The site on this DUF2508 family protein from Bacillota posed a mixed chemical problem. Its helices and an adjoining loop presented hydrophobic side chains among charged ones, so a binder had to cover nonpolar surface without burying charges unpaired. All structures and binding effects described here were predicted by a model, and experiments might show something different.

The target sequence was: MLVFGLSQPKNEKEIERKALLKALRQAEHEMDVALSYFHESTDPEIIDHAIYLMEAAKKKYSYFLKKARQENLFTS

The starting binder, a nanobody, was: QVQLQESGGGLVQAGGSLRLSCAASGSSFSSLLTDWDRQAPGKQRELVATIDSFGFTEYADSVKGRFTISRDNAKNTVYLQMNSLKPEDTAVYYCNALTRTPDDGLVSYWGQGTQVTVSS

Here is the predicted structure of the unmutated complex.
Amino acid sequence: MLVFGLSQPKNEKEIERKALLKALRQAEHEMDVALSYFHESTDPEIIDHAIYLMEAAKKKYSYFLKKARQENLFTS
Amino acid sequence: QVQLQESGGGLVQAGGSLRLSCAASGSSFSSLLTDWDRQAPGKQRELVATIDSFGFTEYADSVKGRFTISRDNAKNTVYLQMNSLKPEDTAVYYCNALTRTPDDGLVSYWGQGTQVTVSS
Repeated sequence: MLVFGLSQPKNEKEIERKALLKALRQAEHEMDVALSYFHESTDPEIIDHAIYLMEAAKKKYSYFLKKARQENLFTS
Repeated sequence: QVQLQESGGGLVQAGGSLRLSCAASGSSFSSLLTDWDRQAPGKQRELVATIDSFGFTEYADSVKGRFTISRDNAKNTVYLQMNSLKPEDTAVYYCNALTRTPDDGLVSYWGQGTQVTVSS
């Protein structure tokens, strides 16, 4: 059975860490987008939409931070 | 860069209260996630409470309603108010801060711990 170039240390944790960092960057981008709506608009419905987007992005960011802590997906 | 210093531990009788402080120094004042963990002798370290930069908190079931985590950004300090203390709360309490590295990664810092002893 040829599974992977050699029986090198498994890199599953590094793959998970990179996916986590990508998810954090995505959530940060979503917060930036929501902030731009909030700052650029005077339309109450667009501002309300931006508030929901911001809260959702904050929850996503918080979730992935806690996941990183629980699974030790950080360098140090 | 970041140094964490716990304080506020000590000996207290059951039913009493203590407030732990975790003060951060250095350039990283915007911790993304700060936790209080505890470790009793012979037991695994366990998460007690967490607070993130947005103010979201979570607590271990064993401390809900008795402990409160809070943050003072002006002092760059996170607190753990511990009320209605029980002998089973006896442990070394550690704070941990998770922050961004310059290369957009994550790094964790631990304090040295502060002892809490609750006598019956």

Residues were numbered sequentially along each chain, not by an antibody scheme. Every mutation was in the binder, and each variant was made from, and compared with, the best design so far.

Variant 1 combined p.Phe56Leu in CDR2 with p.Arg100His and p.Leu106Ile in CDR3, and was less likely to bind, by the model. Originally, Phe56 lay against target Lys58, Lys59 and Ser62, Arg100 formed a salt bridge with target Glu28, and Leu106 met target Leu21, Leu24 and Phe74. The variant could not be placed reliably, and no single mutation could be blamed.

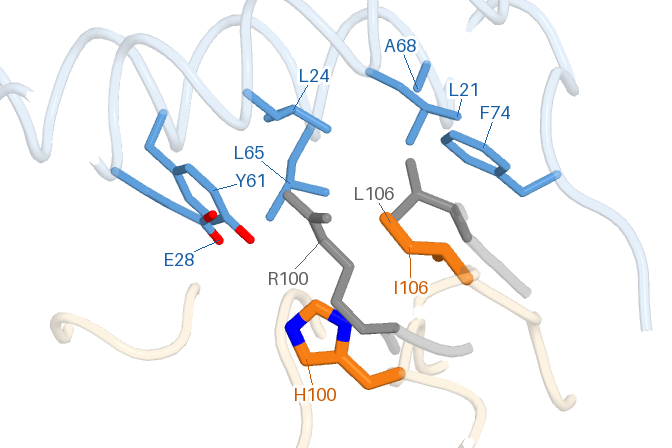
Mutations p.Leu106Ile and p.Arg100His near target Leu21, Glu28 and Phe74, with old side chains gray, new ones orange and target residues blue. Only one of the repeated predictions is pictured each time, with dashes for its possible hydrogen bonds; the discussion ignores those that don't recur across predictions.

Variant 2 combined p.Leu33Ser in CDR1, p.Asp52Asn in CDR2 and p.Ser108Lys in CDR3, and the model judged it more likely to bind. Ser33 gave up most of leucine's packing against target Leu65, Lys66 and Arg69. Asn52 kept the hydrogen bond to target Ser62 and added contact with Tyr61 and Leu65. Lys108 stayed against target Phe74, its backbone bonding to Thr75 instead of Ser76. Binder Ser53 also gained a hydrogen bond to target Tyr61. All three mutations were carried forward, their separate contributions unknown.

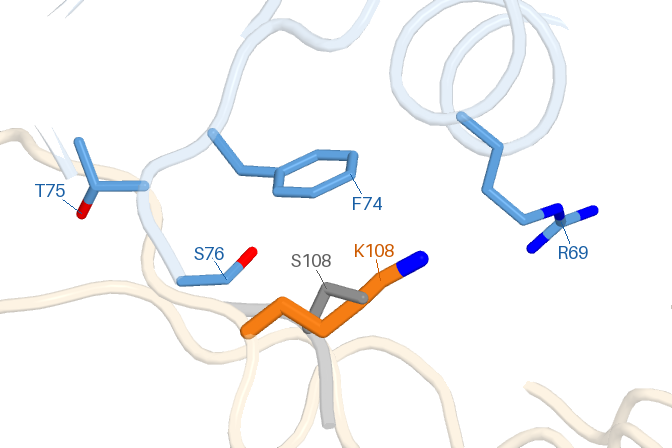
Mutation p.Ser108Lys beside target Arg69, Phe74, Thr75 and Ser76.

With p.Leu106Tyr, variant 3 was predicted to be far less likely to bind. Leu106 had nestled against target Arg17, Leu21 and Phe74 while pairing its backbone with Thr75. No dependable arrangement emerged for tyrosine, whose rigid, hydroxyl-bearing ring may not have fitted there.

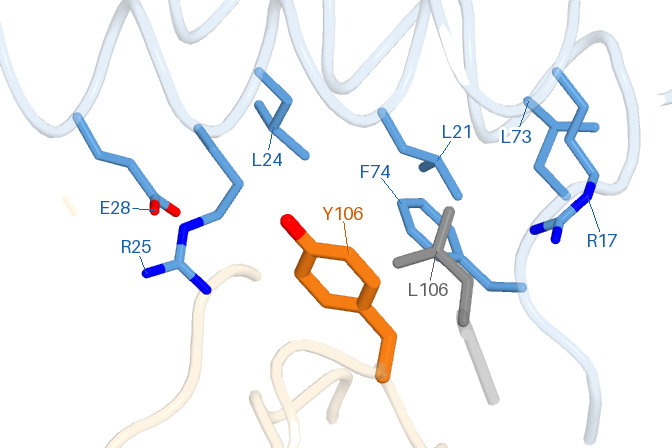
Mutation p.Leu106Tyr among target Arg17, Leu21, Leu24 and Phe74.

Variant 4, p.Ser33Asn, was far less likely to bind, by the model. Serine had only grazed target Leu65 and Arg69, whereas asparagine contacted Tyr61 and Leu65 and hydrogen-bonded to Tyr61 and Arg69. However, binder Leu32 and Asn52 both lost target Leu65, suggesting that the larger residue gained contacts at its neighbours' expense.

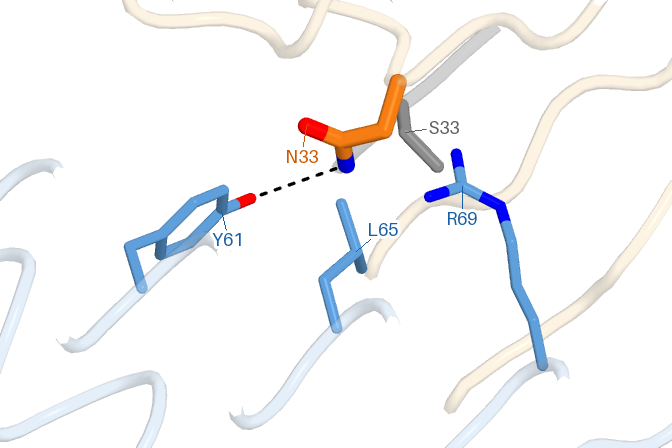
Mutation p.Ser33Asn beside target Tyr61, Leu65 and Arg69.

The CDR2 mutation p.Glu58Asn left variant 5 much less likely to bind in the model. Binder Glu58 had formed a salt bridge with target Lys66, and the shorter, neutral asparagine made no lasting contact. A new hydrogen bond from binder Ser33 to target Arg69 apparently did not compensate.

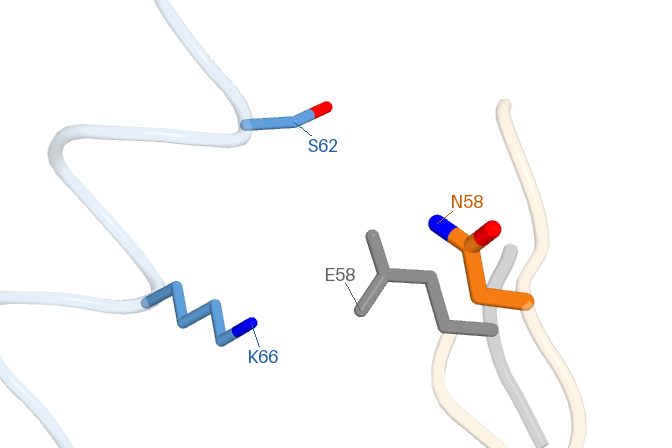
Mutation p.Glu58Asn near target Ser62 and Lys66.

Variant 6 carried p.Ser53Val in CDR2 and was predicted to be less likely to bind. Valine still touched target Tyr61 but lacked serine's hydrogen bond to it, so a hydroxyl probably served better here than nonpolar bulk.

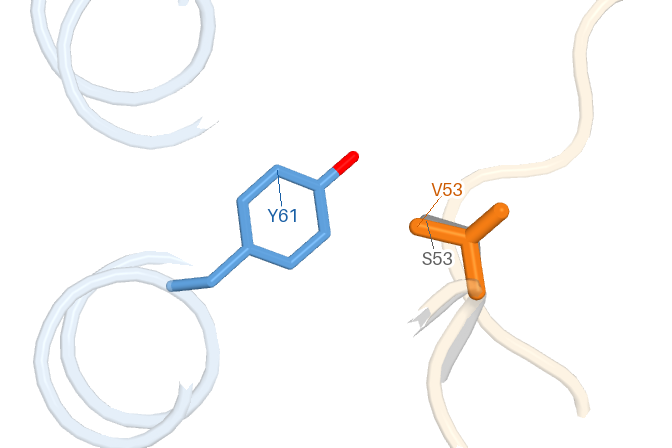
Mutation p.Ser53Val beside target Tyr61.

For variant 7, p.Glu58Tyr, the model found binding far less likely. The salt bridge to target Lys66 disappeared, and tyrosine found no stable partner, although binder Ser33 again bonded to target Arg69. Similar outcomes with small and large neutral residues pointed to the lost charge.

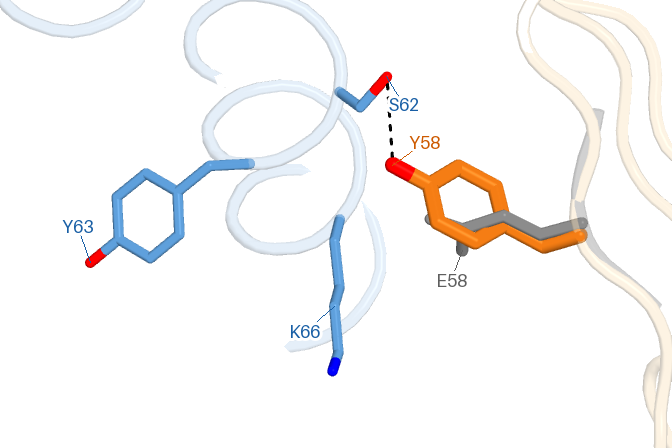
Mutation p.Glu58Tyr near target Ser62, Tyr63 and Lys66.

Variant 8 joined p.Leu32Tyr in CDR1, p.Phe54Met in CDR2 and p.Leu98Pro in CDR3, and was less likely to bind, by the model. Tyr32 extended beyond target Leu65 to Leu24, Tyr61 and Phe74, and Pro98 retained target Phe74. Met54 lost target Ala57, however, and binder Asn52 lost target Leu65. Those losses or proline's backbone constraint might have been responsible.

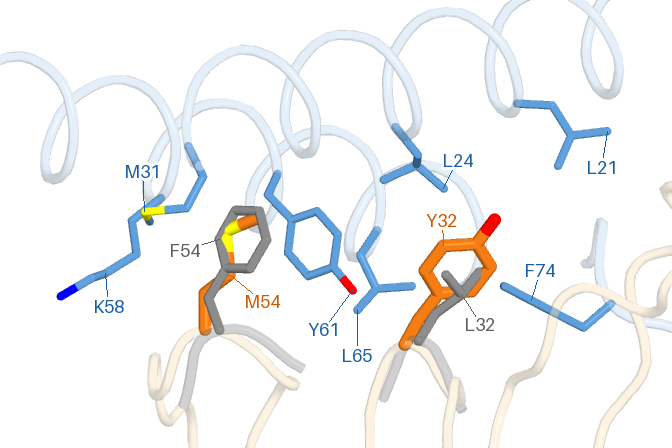
Mutations p.Phe54Met and p.Leu32Tyr among target Leu24, Met31, Tyr61 and Leu65.

Mutation p.Lys108Tyr made variant 9 far less likely to bind, according to the model. Tyrosine remained against target Phe74 and gained a hydrogen bond to Arg69, but the backbone pairing with target Thr75 was lost. Accommodating the ring may have shifted CDR3 along the target loop.

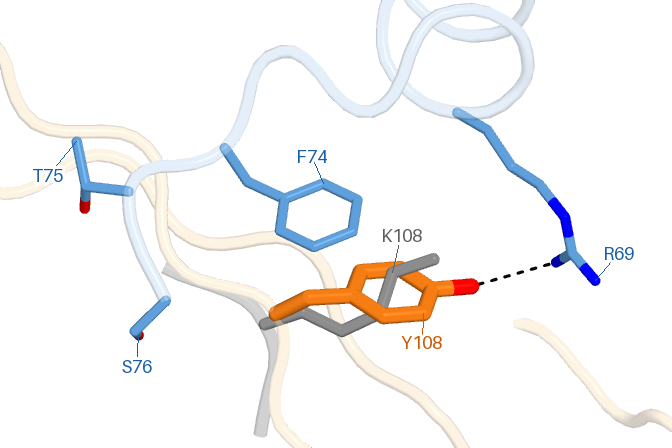
Mutation p.Lys108Tyr beside target Arg69, Phe74 and Thr75.

Variant 10, p.Phe54Gly, was predicted to be much less likely to bind. The phenyl ring had spanned target Glu28, Met31, Ala57, Lys58 and Tyr61, whereas glycine merely brushed the last two. Removing the side chain presumably uncovered this patch and may also have loosened CDR2.

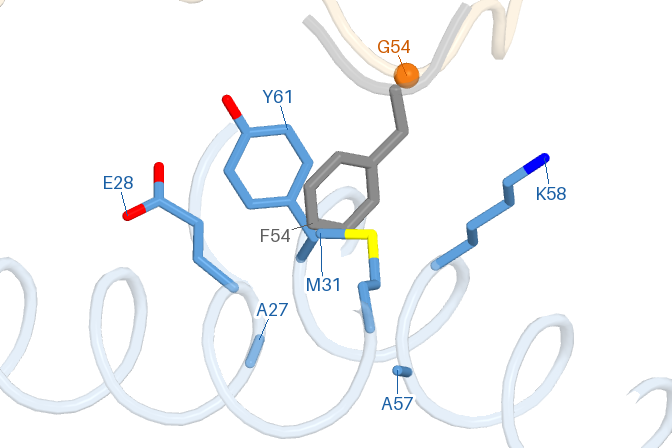
Mutation p.Phe54Gly among target Glu28, Met31, Ala57, Lys58 and Tyr61.

With p.Leu98Ile, variant 11 was more likely to bind, by the model, and became the best design so far. Isoleucine kept the contact with target Phe74 and also reached Arg69, to which binder Ser33 now hydrogen-bonded. Branching nearer the backbone seemed to suit this space, even though binder Asn52 and Leu106 lost contact with target Leu65 and Leu21, respectively.

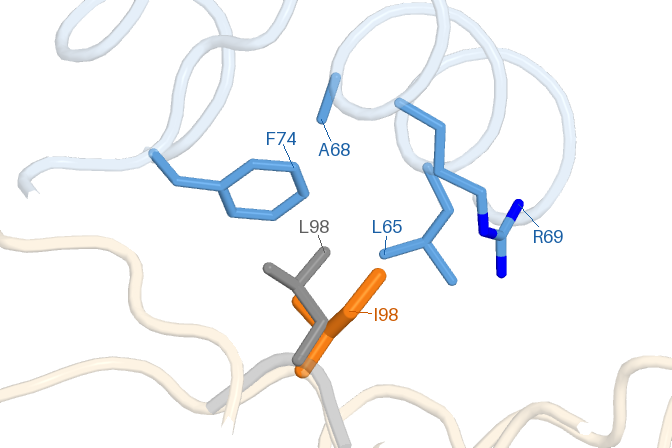
Mutation p.Leu98Ile near target Leu65, Arg69 and Phe74.

Variant 12 introduced p.Phe56Val and was predicted to be more likely to bind. Phenylalanine had rested on target Ser62, while valine lay against target Lys58, and binder Leu106 regained target Leu21. The smaller side chain may have let the nanobody settle more comfortably, and the mutation was kept.

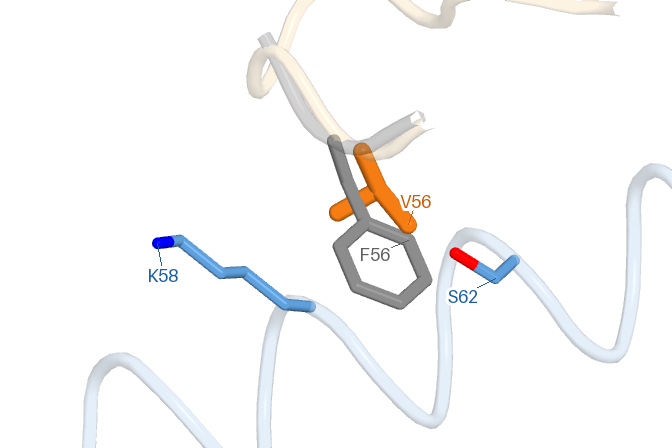
Mutation p.Phe56Val beside target Lys58 and Ser62.

Together, p.Phe54Ile, p.Gly105Ser and p.Leu106Phe left variant 13 far less likely to bind in the model. They replaced two well-packed residues and a CDR3 glycine that had skimmed target Arg17, Leu21 and Thr75. Without a trustworthy modelled complex, the loss could not be traced to particular contacts.

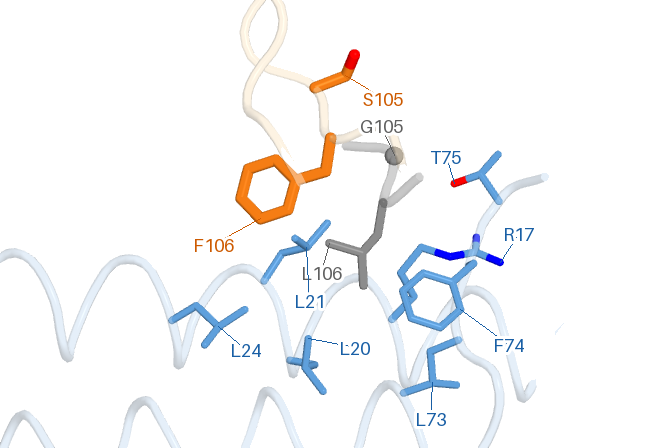
Mutations p.Leu106Phe and p.Gly105Ser, overlaid on the earlier design's pose, near target Arg17, Leu21, Phe74 and Thr75.

Variant 14 carried p.Phe54Ile alone and was less likely to bind, by the model. Isoleucine held target Met31, Lys58 and Tyr61 but missed Glu28 and Ala57, probably for lack of the ring's reach. Binder Leu106 also lost target Leu21. The milder outcome suggested that the CDR3 mutations had added to the loss in variant 13.

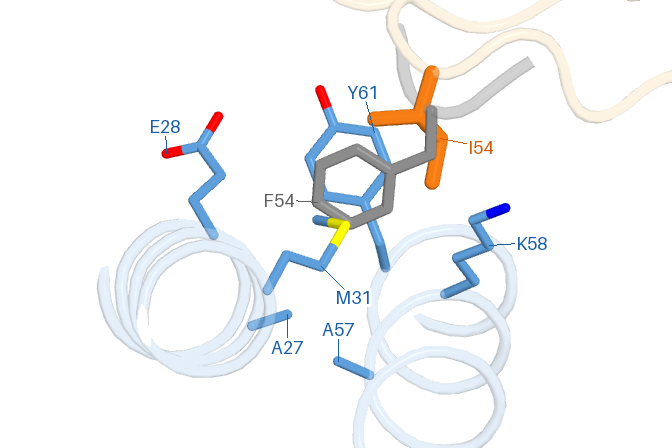
Mutation p.Phe54Ile among target Glu28, Met31, Ala57, Lys58 and Tyr61.

Variant 15, with p.Phe54Leu, p.Gly105Lys and p.Leu106Lys, was predicted to be far less likely to bind. Its position on the target was uncertain. Besides removing the Phe54 ring, it put two positive charges in a segment that had faced target Arg17 and Leu21, plausibly trading hydrophobic packing for repulsion.

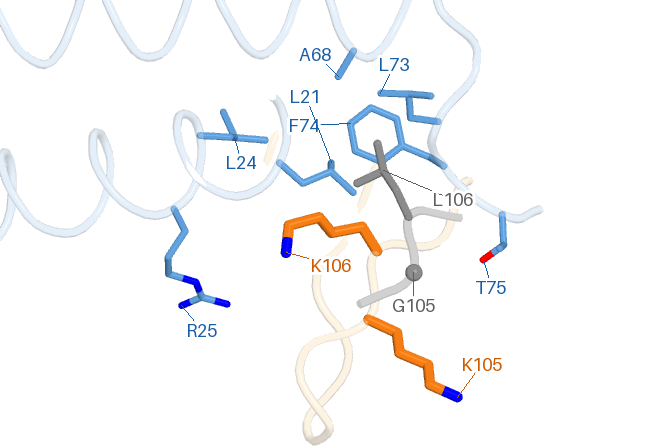
Mutations p.Leu106Lys and p.Gly105Lys near target Leu21, Arg25 and Phe74.

Combining p.Ser33Asn, p.Asn52Asp and p.Glu58Asp made variant 16 much less likely to bind, by the model. Asn33 turned from target Arg69 to Tyr61 and Leu65, while Asp52 lost target Leu65 and the hydrogen bond to Ser62. Binder Leu32, Thr50 and Phe54 also lost interactions. Asp58 preserved the salt bridge to target Lys66, and variant 4 made Asn33 a plausible contributor to the decline.

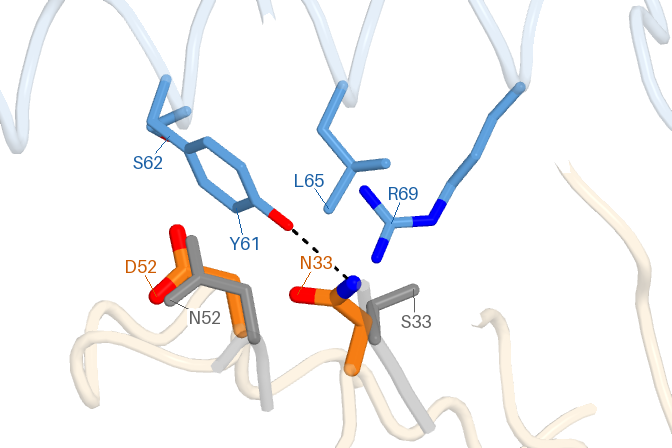
Mutations p.Asn52Asp and p.Ser33Asn beside target Tyr61, Ser62, Leu65 and Arg69.

Variant 17 brought together p.Asp35Gln in CDR1, p.Val56Tyr and p.Gly105Thr, and the model rated it far less likely to bind. Gln35 touched target Arg69 without aspartate's salt bridge, Tyr56 moved from target Lys58 to Ser62, and Thr105 leaned on target Thr75. Hydrogen bonds around target Arg69 were rearranged, and binder Asn52 lost its bond to target Ser62. Lost charge, added bulk or both could have been responsible.

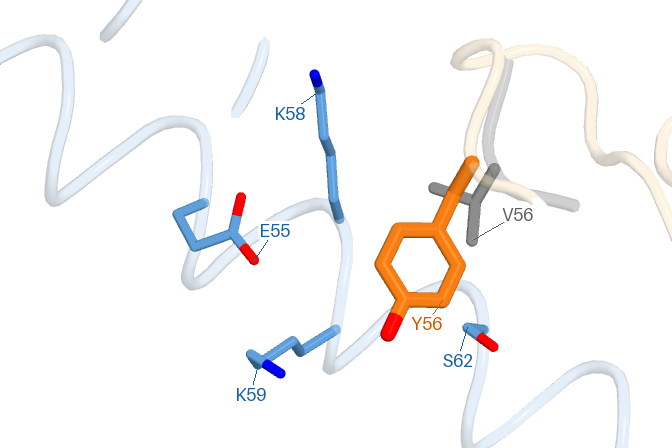
Mutation p.Val56Tyr near target Glu55, Lys58, Lys59 and Ser62.

With p.Asn52Val, variant 18 was far less likely to bind, by the model. Valine preserved packing against target Tyr61 and Leu65 but could not hydrogen-bond to Ser62. Binder Phe54 and Leu106 also slipped from target Ala57 and Leu21, respectively, suggesting that the polar link helped position the nanobody.

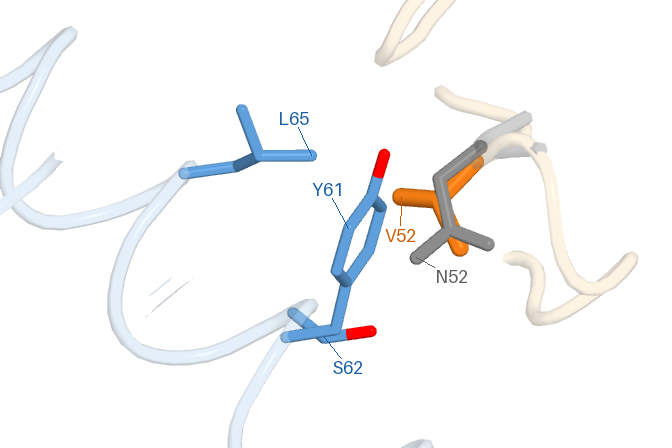
Mutation p.Asn52Val beside target Tyr61, Ser62 and Leu65.

Variant 19, p.Leu106Trp, was predicted to be much less likely to bind. Tryptophan kept target Leu21 and Phe74 and reached Leu24, but lost Arg17 and the backbone hydrogen bonds with Thr75. Binder Leu32, Phe54 and Ile98 shed contacts too, as though the bulky ring had pried the interface apart.

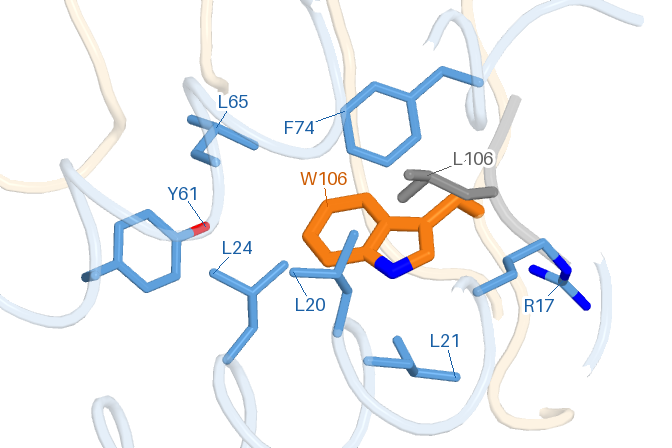
Mutation p.Leu106Trp among target Arg17, Leu21, Leu24 and Phe74.

The best design overall was variant 12, which carried p.Leu33Ser, p.Asp52Asn, p.Phe56Val, p.Leu98Ile and p.Ser108Lys. By the model, it was far more likely to bind than the starting nanobody, and its interface was predicted with confidence.

Its sequence was: QVQLQESGGGLVQAGGSLRLSCAASGSSFSSLSTDWDRQAPGKQRELVATINSFGVTEYADSVKGRFTISRDNAKNTVYLQMNSLKPEDTAVYYCNAITRTPDDGLVKYWGQGTQVTVSS

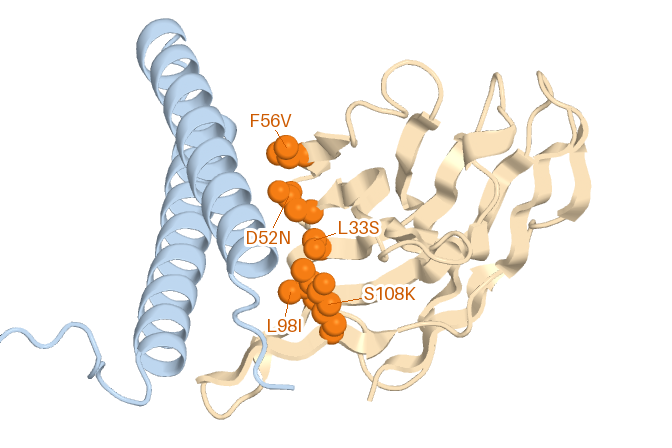
The whole final complex, with the target pale blue, the binder pale orange and side chains that differ from the start as orange spheres.

The predictions favored two hydrophobic anchors on the binder: an aromatic Phe54 against target Met31, Lys58 and Tyr61, and a moderately sized Leu106 against target Leu21 and Phe74, its backbone paired with Thr75. They also favored hydrogen bonds from binder Asn52 and Ser53 to target Ser62 and Tyr61, and an acid at binder position 58 facing target Lys66. Binder Asp35, Arg100 and Asp104 supplied further salt bridges to target Arg69, Glu28 and Arg25, though none was tested alone. The preferred supporting residues were a small Ser33 and the beta-branched Val56 and Ile98. The predictions argued against large rings at binder position 106, removal of the ring at 54, asparagine at 33, valine at 52 or 53, and neutral residues at 58. Extra contacts generally brought no predicted benefit when they came at the cost of established hydrogen bonds or salt bridges.